Biochemist: The target is a DUF2218 domain-containing protein from Roseobacteraceae, and the binder is a nanobody. Residue numbers simply run along each chain, not by an antibody scheme.
Target sequence: MFTSTAKFTTQRASGYLQQLCKHFAHKIEVQFDATSGLITFPFGQCVLAAEDGVLEFTVSGETQADLTQTRRVIASHFERFAFREHPKLDWQPVVSA
Starting nanobody: DVQLQESGGGSVQAGGSLTLSCTASGLSPSSYDMGWYRQAPGKERELIATIFSEGKAKYKDSVQGRFIITRDNTGDNTKSTVTLQMNRLKPEDTAVYYCNTLEILLDVQTWGQGTRVTVSS

Folding the sequences together gives this model.
């Protein structure tokens, strides 16, 4: 299991969380509320948390390739949703368990 | 794979209007988002409008209220056409405009060949 985390500071953290979760829910299993989300891809997972003006992403995959795919999908779609803020997600080093 | 066909563009004087069109095919329209990027001479390519597979649109501040992106799924749900209506054009809107798709479950993007728009003052 490989994981990676990024945080993005925004006054719209809950809004972005819910928009992103709703977007993926049309295609795959997603559970969310105003402050937390779980997106389950065929190749990995993303846990979202929105608290105190911070949107946190925790992505995971069974292999490094799965993690990389999950991270890229999350980043590319979030960047499109939040493109007015010019988001650049700063991913922490990959951690294996 | 998604295939794109762009049309529209050309030259217009400031204050004028132009319409760009782009048709995507090869995957179900529900599988990708669409948008328009532009690249002015000497500048980086930038996203200016996007329309998601569920129909929601977002715009860059500099085009908000002047540009309208719409999306229509046709061909028995095998094609998606995005249209960018560009109103009250300004010389700074002069650029090459690129149609773009982003697949929903992948980070795969497809780019059009580019359509030149020139706005004279």
């Amino acid at each position: 299991m490989f994981t990676s985390t990024a945080k993005f500071t925004t006054q719209r953290a809950s809004g972005y969380l819910q928009q992103l979760c709703k977007h993926f829910a049309h295609k795959i299993e997603v559970q969310f509320d105003a402050t937390s989300g779980l997106i389950t891809f065929p190749f990995g997972q993303c846990v979202l948390a929105a608290e105190d003006g911070v949107l946190e992403f925790t992505v995971s995959g069974e292999t490094q390739a799965d993690l990389t795919q999950t991270r890229r999908v999350i980043a590319s779609h979030f960047e499109r949703f939040a493109f007015r803020e010019h988001p650049k997600l700063d991913w922490q080093p990959v951690v294996s368990a | 794979d998604v295939q794109l066909q762009e049309s529209g563009g050309g030259s217009v004087q400031a204050g004028g209007s132009l319409t760009l069109s782009c048709t995507a095919s090869g995957l179900s329209p529900s599988s990708y988002d669409m948008g328009w990027y532009r690249q002015a001479p000497g500048k980086e390519r930038e996203l200016i409008a996007t329309i998601f597979s569920e129909g929601k649109a977002k715009y860059k501040d500099s085009v908000q209220g002047r540009f309208i992106i719409t999306r229509d799924n046709t061909g028995d749900n095998t094609k998606s056409t995005v249209t960018l209506q560009m109103n009250r054009l300004k010389p700074e809107d002069t650029a090459v405009y690129y149609c773009n798709t982003l697949e929903i479950l992948l980070d795969v993007q497809t780019w059009g060949q580019g359509t030149r728009v020139t706005v004279s003052s």
How does the starting design sit?

Structural biologist: Mostly against target helices. In CDR2, the binder's F52 packs on the target's H23, R80 and F81, and K58 hydrogen-bonds to Q19 and to the backbone of F81. In CDR3, L102 packs on S76, H77 and R80, I104 on H23 and F24, and L105 on K27, I28 and F41. At the edge, the binder's D61 forms a salt bridge with the target's R84. All of this is computed, not measured: the structures are models, and each verdict on binding reflects how a structure prediction model scored the interface.

Biochemist: The first mutant is K56L, in CDR2. K56 only grazes the target's Q19. Is it worth pursuing for binding?

Structural biologist: Yes, it is predicted to bind better, so L56 is carried forward. The new leucine packs on the target's F81. A greasy side chain probably suits that aromatic neighbor better than a charged lysine does.

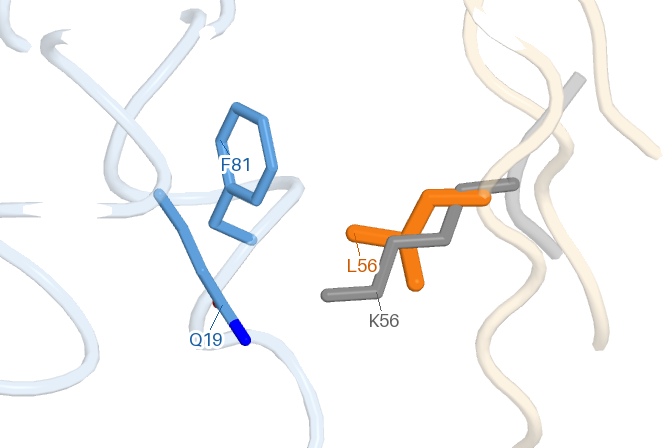
K56L in close-up, with the old lysine in gray, the new leucine in orange and the target's Q19 and F81 in blue. Only one of the repeated predictions is pictured each time, with dashes for its possible hydrogen bonds; a bond that most other predictions lack is treated as absent in the text.

Biochemist: Next, E103R/L106S, both in CDR3. E103 hydrogen-bonds to the target's H77 through its own backbone, and L106 lies loosely near Q69, V73, S76 and H77. In terms of binding, is this an improvement or a regression over the best design so far?

Structural biologist: An improvement, by prediction, and both edits are kept. R103 makes the same backbone hydrogen bond to H77, and S106 still has only loose contact with V73, S76 and H77. The contacts don't explain the gain, and the two edits can't be separated.

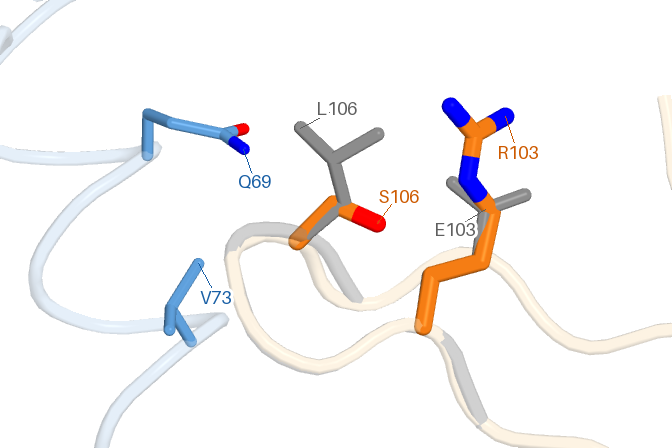
E103R and L106S in close-up, with the target's Q69 and V73.

Biochemist: Now CDR1, with S30N/D33T. S30 hydrogen-bonds to the target's K27, and D33 to H23. Is this mutant affinity-enhancing, affinity-reducing or neutral?

Structural biologist: Affinity-reducing, and by a large margin in the prediction. The best design so far stands. The model can't settle on how this mutant docks, so its new contacts can't be read. Losing D33's negative charge beside H23 may contribute, but that is only an inference.

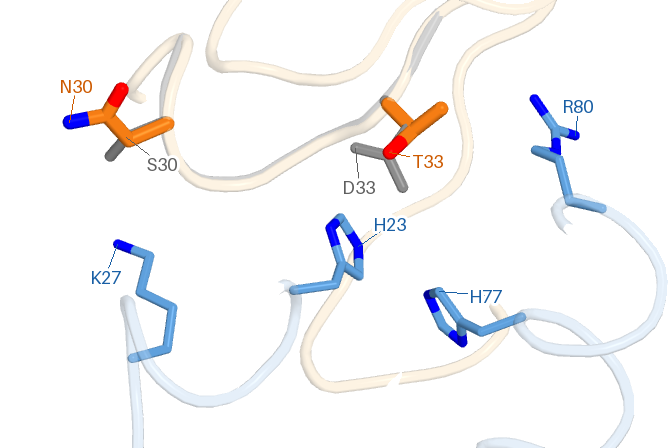
S30N and D33T laid onto the earlier design's pose, with the target's H23, K27, H77 and R80.

Biochemist: E54S/K58A/L102Q spans CDR2 and CDR3. E54 hydrogen-bonds to the target's H23 and packs on H23 and H26. K58 holds Q19 and the backbone of F81, and L102 packs on S76, H77 and R80. Positive, negative or null for affinity?

Structural biologist: Negative, most likely, and strongly so; none of it is kept. S54 has no lasting contact with the target, and A58 only brushes F83. Q102 gains a hydrogen bond to S76 and still packs on H77 and R80. The two smaller side chains probably give up too much, though the edits came together and the blame can't be divided.

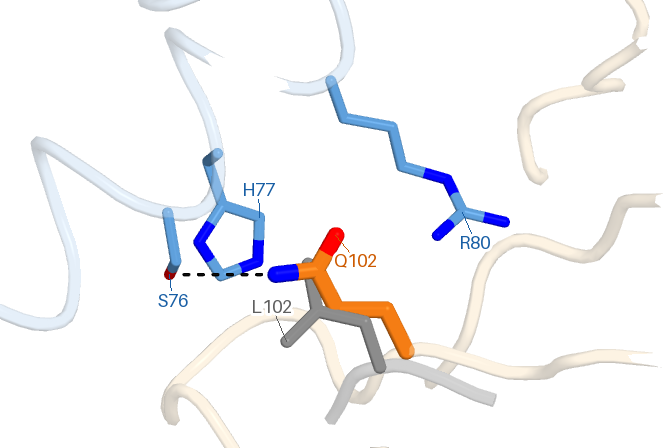
L102Q in close-up, with the target's S76, H77 and R80.

Biochemist: S30N/D33T returns, this time with Q109E. S30 and D33 touch K27 and H23 as before, and Q109, late in CDR3, hydrogen-bonds to the target's R80. Would this trio help or hurt the interaction?

Structural biologist: Help, according to the model, and all three edits are carried forward. N30 keeps the hydrogen bond to K27, T33 sits loosely by H23 and R80, and E109 forms a salt bridge with R80. Since the first two edits alone were predicted to be far worse, Q109E makes the difference in this setting. Its negative charge facing an arginine is the likely reason.

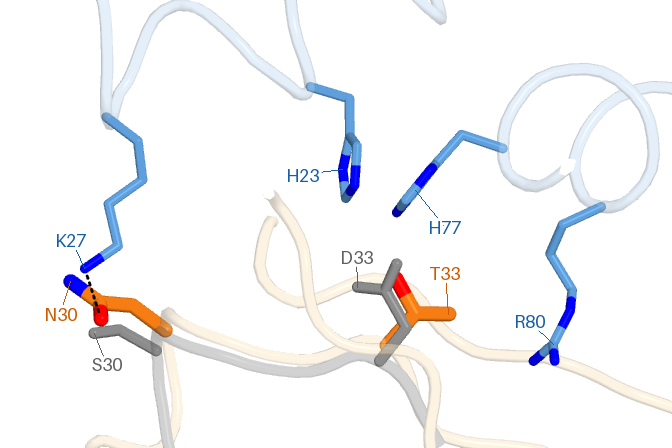
S30N and D33T in close-up, with the target's H23, K27, H77 and R80.

Biochemist: N100L/L102Y/S106R is all CDR3. N100 hydrogen-bonds to the target's R80, L102 packs on S76, H77 and R80, and S106 has loose contact with V73, S76 and H77. Is it worth pursuing for binding?

Structural biologist: No, it is predicted to bind far worse, and the best design so far is unchanged. No dependable docking emerges. N100L removes a polar partner for R80, which may matter, but three edits are tangled together here.

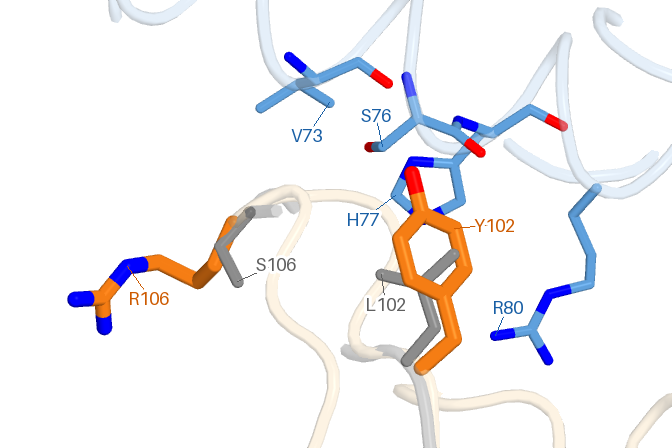
L102Y and S106R laid onto the earlier design's pose, with the target's V73, S76, H77 and R80.

Biochemist: T33R/S53L/L56K, then. T33 lies near the target's H23 and R80, S53 near H23, and L56 packs on Q19 and F81. An improvement or a regression?

Structural biologist: A regression, and a large one in the prediction, so nothing is kept. The model finds no trustworthy placement. L56K undoes an edit that helped by itself, and T33R puts a positive charge near R80; either could contribute.

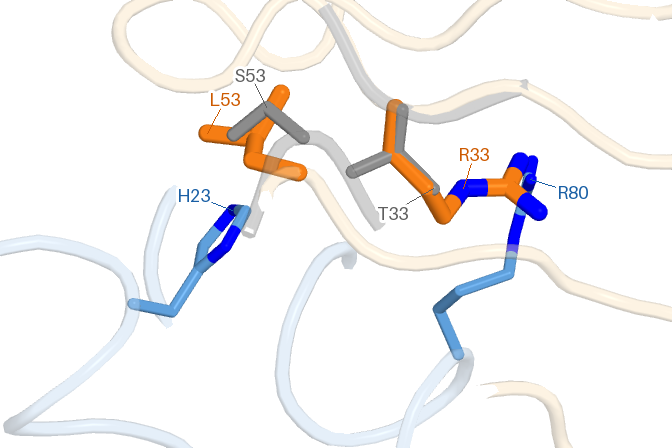
T33R and S53L laid onto the earlier design's pose, with the target's H23 and R80.

Biochemist: S31N/S53G/K58R. S31 hydrogen-bonds to the target's K27, and S53 is a light neighbor of H23. K58 holds Q19 and the backbone of F81 and packs on F81, despite having the like-charged R12 nearby. How would you classify this one?

Structural biologist: Affinity-reducing, again by a wide predicted margin, and it is dropped. The pose is too uncertain to show what replaces those contacts. K58R keeps the positive charge, so charge loss isn't the explanation, and the model offers no clear one.

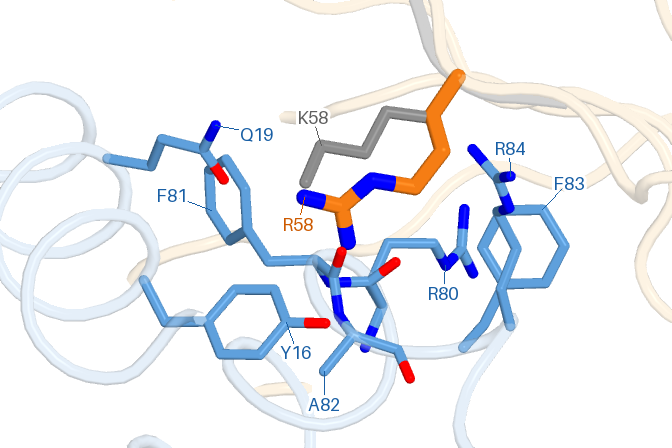
K58R laid onto the earlier design's pose, with the target's Y16, Q19, R80, F81, A82, F83 and R84.

Biochemist: A single edit, T50E, in CDR2. T50 hydrogen-bonds to the target's R80 and packs on R80 and F83. Positive, negative or null?

Structural biologist: Negative, most likely, with a far worse prediction, so T50 stays. E50 does form a salt bridge with R80 and still packs on R80 and F83. But the binder's Y37 loses its hydrogen bond to R80, and L102 loses its packing on S76. With E109 already pairing with R80, a second acid probably adds little and disturbs its neighbors.

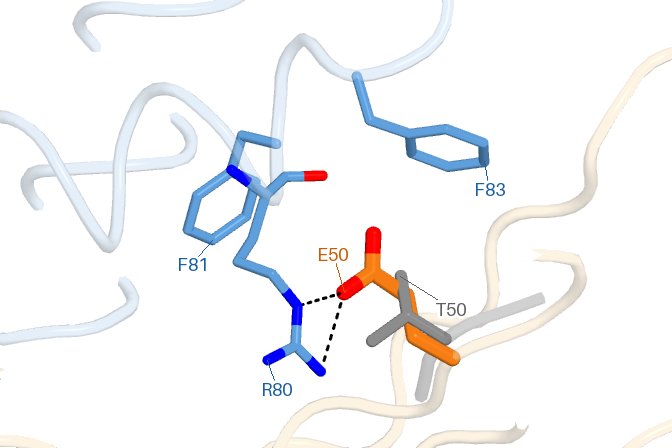
T50E in close-up, with the target's R80, F81 and F83.

Biochemist: Another single edit, L102K. L102 packs on the target's S76, H77 and R80. Help or hurt?

Structural biologist: Hurt, severely, by prediction; L102 remains. The docking becomes unreliable. The likely reason is that a charged side chain replaces a greasy one, and does so beside the positively charged R80.

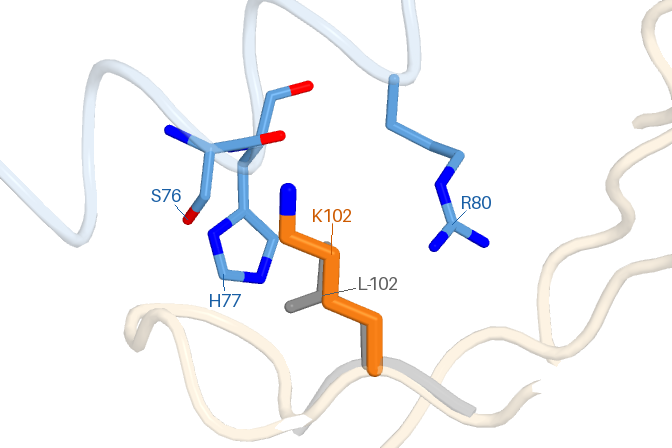
L102K laid onto the earlier design's pose, with the target's S76, H77 and R80.

Biochemist: L56W/L105D/E109D. L56 packs on the target's Q19 and F81, L105 on F24, I28 and F41, and E109 has its salt bridge with R80. Worth pursuing for binding?

Structural biologist: No, the model has it binding far worse, and the best design so far holds. W56 packs on Q19, K22 and F81, D109 keeps the salt bridge, and D105 gains one with K27. However, N30 and S31 lose their hydrogen bonds to K27. L105D probably costs most, since it puts a charge among greasy target residues, but the mutant doesn't isolate it.

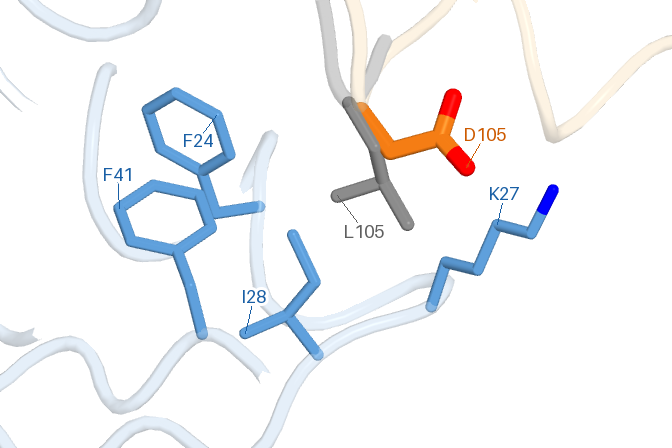
L105D in close-up, with the target's F24, K27, I28 and F41.

Biochemist: N30G/L56F/L102D touches all three loops. N30 hydrogen-bonds to the target's K27, L56 packs on Q19 and F81, and L102 on S76, H77 and R80. Improvement or regression over the best design so far?

Structural biologist: A regression, far worse in the prediction, and nothing carries over. The model gives no docking to rely on. Glycine has no side chain to reach K27, and L102D swaps grease for charge, so both are suspects.

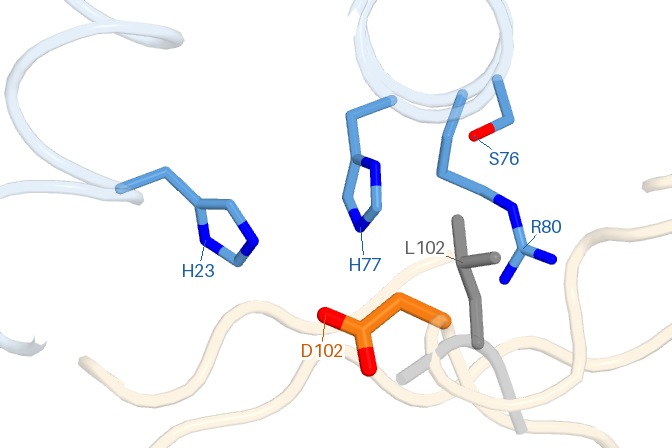
L102D laid onto the earlier design's pose, with the target's H23, S76, H77 and R80.

Biochemist: F52Y/N100Y pairs CDR2 with CDR3. F52 packs on the target's H23, R80 and F81, and N100 hydrogen-bonds to R80. Enhancing, reducing or neutral?

Structural biologist: Affinity-reducing, and strongly, as modelled; both original residues stay. The binding pose is lost to uncertainty. F52Y only adds a hydroxyl, while N100Y is a much bulkier change, but nothing here tells them apart.

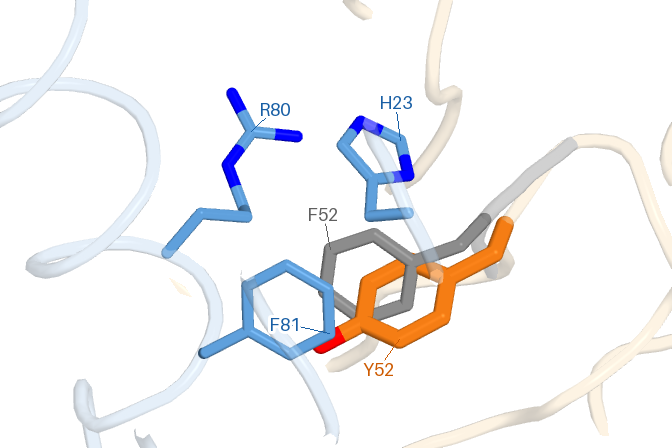
F52Y laid onto the earlier design's pose, with the target's H23, R80 and F81.

Biochemist: K58H by itself. K58 hydrogen-bonds to the target's Q19 and to the backbone of F81, packs on F81, and sits near R12. How do you rate it for affinity?

Structural biologist: Negative, most likely, and the predicted drop is large, so K58 is retained. H58 keeps both contacts with F81 but loses Q19, and T50 loses its hydrogen bond to R80. Histidine is shorter than lysine, which may be why Q19 is lost.

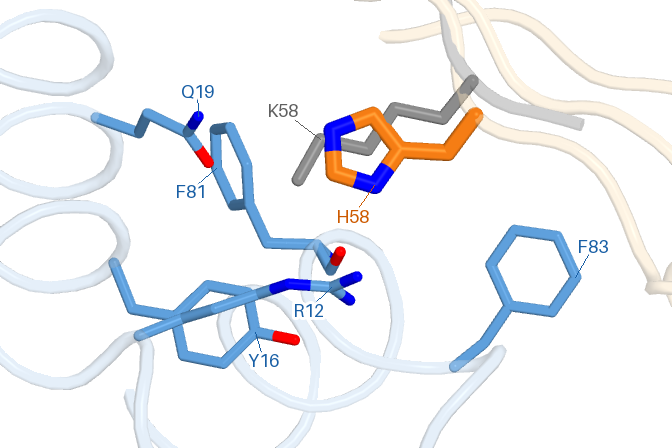
K58H in close-up, with the target's R12, Y16, Q19, F81 and F83.

Biochemist: I104L/S106L, in CDR3. I104 packs on the target's H23, F24 and K27 and makes a backbone hydrogen bond to H77. S106 has only loose contact with V73, S76 and H77. Would this help or hurt?

Structural biologist: Hurt, and badly, in the prediction; neither edit is kept. Yet L104 repeats every contact of I104, and L106 merely grazes Q69, V73 and H77. The one listed loss is S31's hydrogen bond to K27, which hardly accounts for so large a drop.

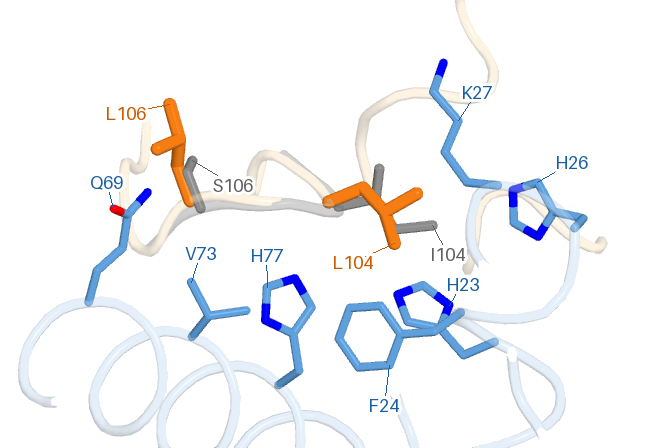
I104L and S106L in close-up, with the target's H23, F24, H26, K27, Q69, V73 and H77.

Biochemist: T50W/F52Y/I104S. T50 hydrogen-bonds to the target's R80 and packs on R80 and F83. F52 packs on H23, R80 and F81, and I104 on H23, F24 and K27. Is it worth pursuing for binding?

Structural biologist: No, it is expected to bind far worse, and the best design so far stays. The model can't dock it with confidence. I104S trades a greasy side chain for a small polar one, and T50W adds a lot of bulk; either may be at fault.

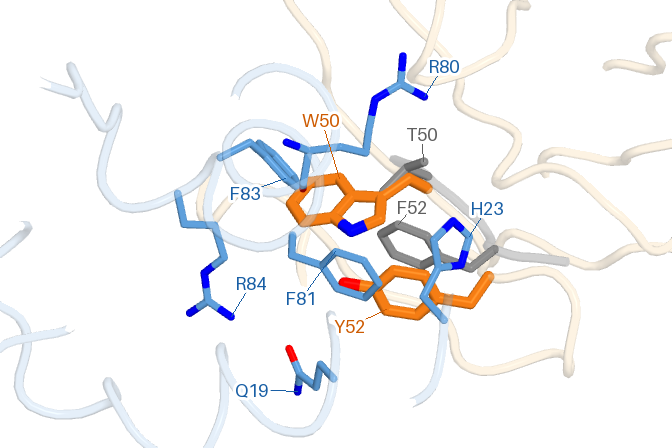
T50W and F52Y laid onto the earlier design's pose, with the target's Q19, H23, R80, F81, F83 and R84.

Biochemist: Finally, L102I/D107N. L102 packs on the target's S76, H77 and R80, and D107 packs on R72. Improvement or regression?

Structural biologist: A regression, far worse by prediction, and neither edit is kept. Again the docking is unsettled. D107N removes a negative charge beside R72, a plausible cost, but L102I came with it.

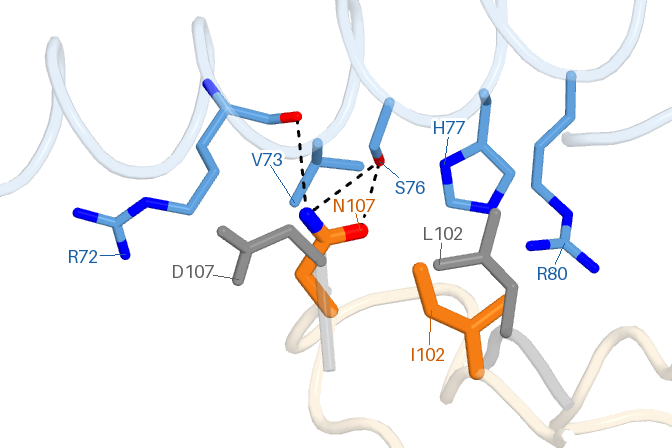
L102I and D107N in close-up, with the target's R72, V73, S76, H77 and R80.

Biochemist: So which design is the overall best?

Structural biologist: The S30N/D33T/Q109E mutant, which also carries K56L, E103R and L106S. It is predicted to bind far better than the starting design, though whether it really binds is unknown.
Final design: DVQLQESGGGSVQAGGSLTLSCTASGLSPNSYTMGWYRQAPGKERELIATIFSEGLAKYKDSVQGRFIITRDNTGDNTKSTVTLQMNRLKPEDTAVYYCNTLRILSDVETWGQGTRVTVSS

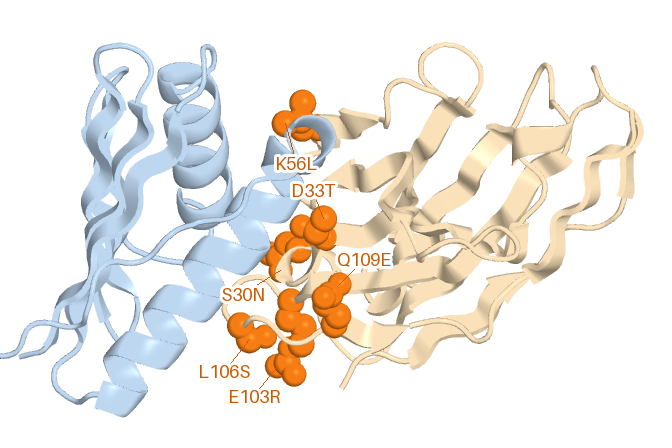
The whole final complex, with the target in pale blue, the binder in pale orange and the side chains that differ from the start as orange spheres.

Biochemist: What does this target want from a binder?

Structural biologist: The predictions favor greasy side chains on the helical face. Leucine at 56 packs on the target's F81, and that edit helped by itself. Leucine at 102 packs on S76, H77 and R80; lysine there fails alone, and every other replacement fails in company. F52, I104 and L105 look similar, though their edits were never tested singly.

Biochemist: And the polar positions?

Structural biologist: The target's R80 favors an acid at 109, at least alongside N30 and T33, but not at 50, where a small threonine does better than glutamate. Lysine at 58 is favored for reaching both Q19 and F81, since histidine alone loses ground. Asparagine at 30 keeps hold of K27, and D107 by R72 and D61 by R84 are worth leaving in place. What the predictions advise against is charge at 102, probably charge at 105, and the assumption that a new salt bridge pays for disturbed neighbors. Position 106 remains a puzzle: serine sits in the best design, but the contacts don't say why.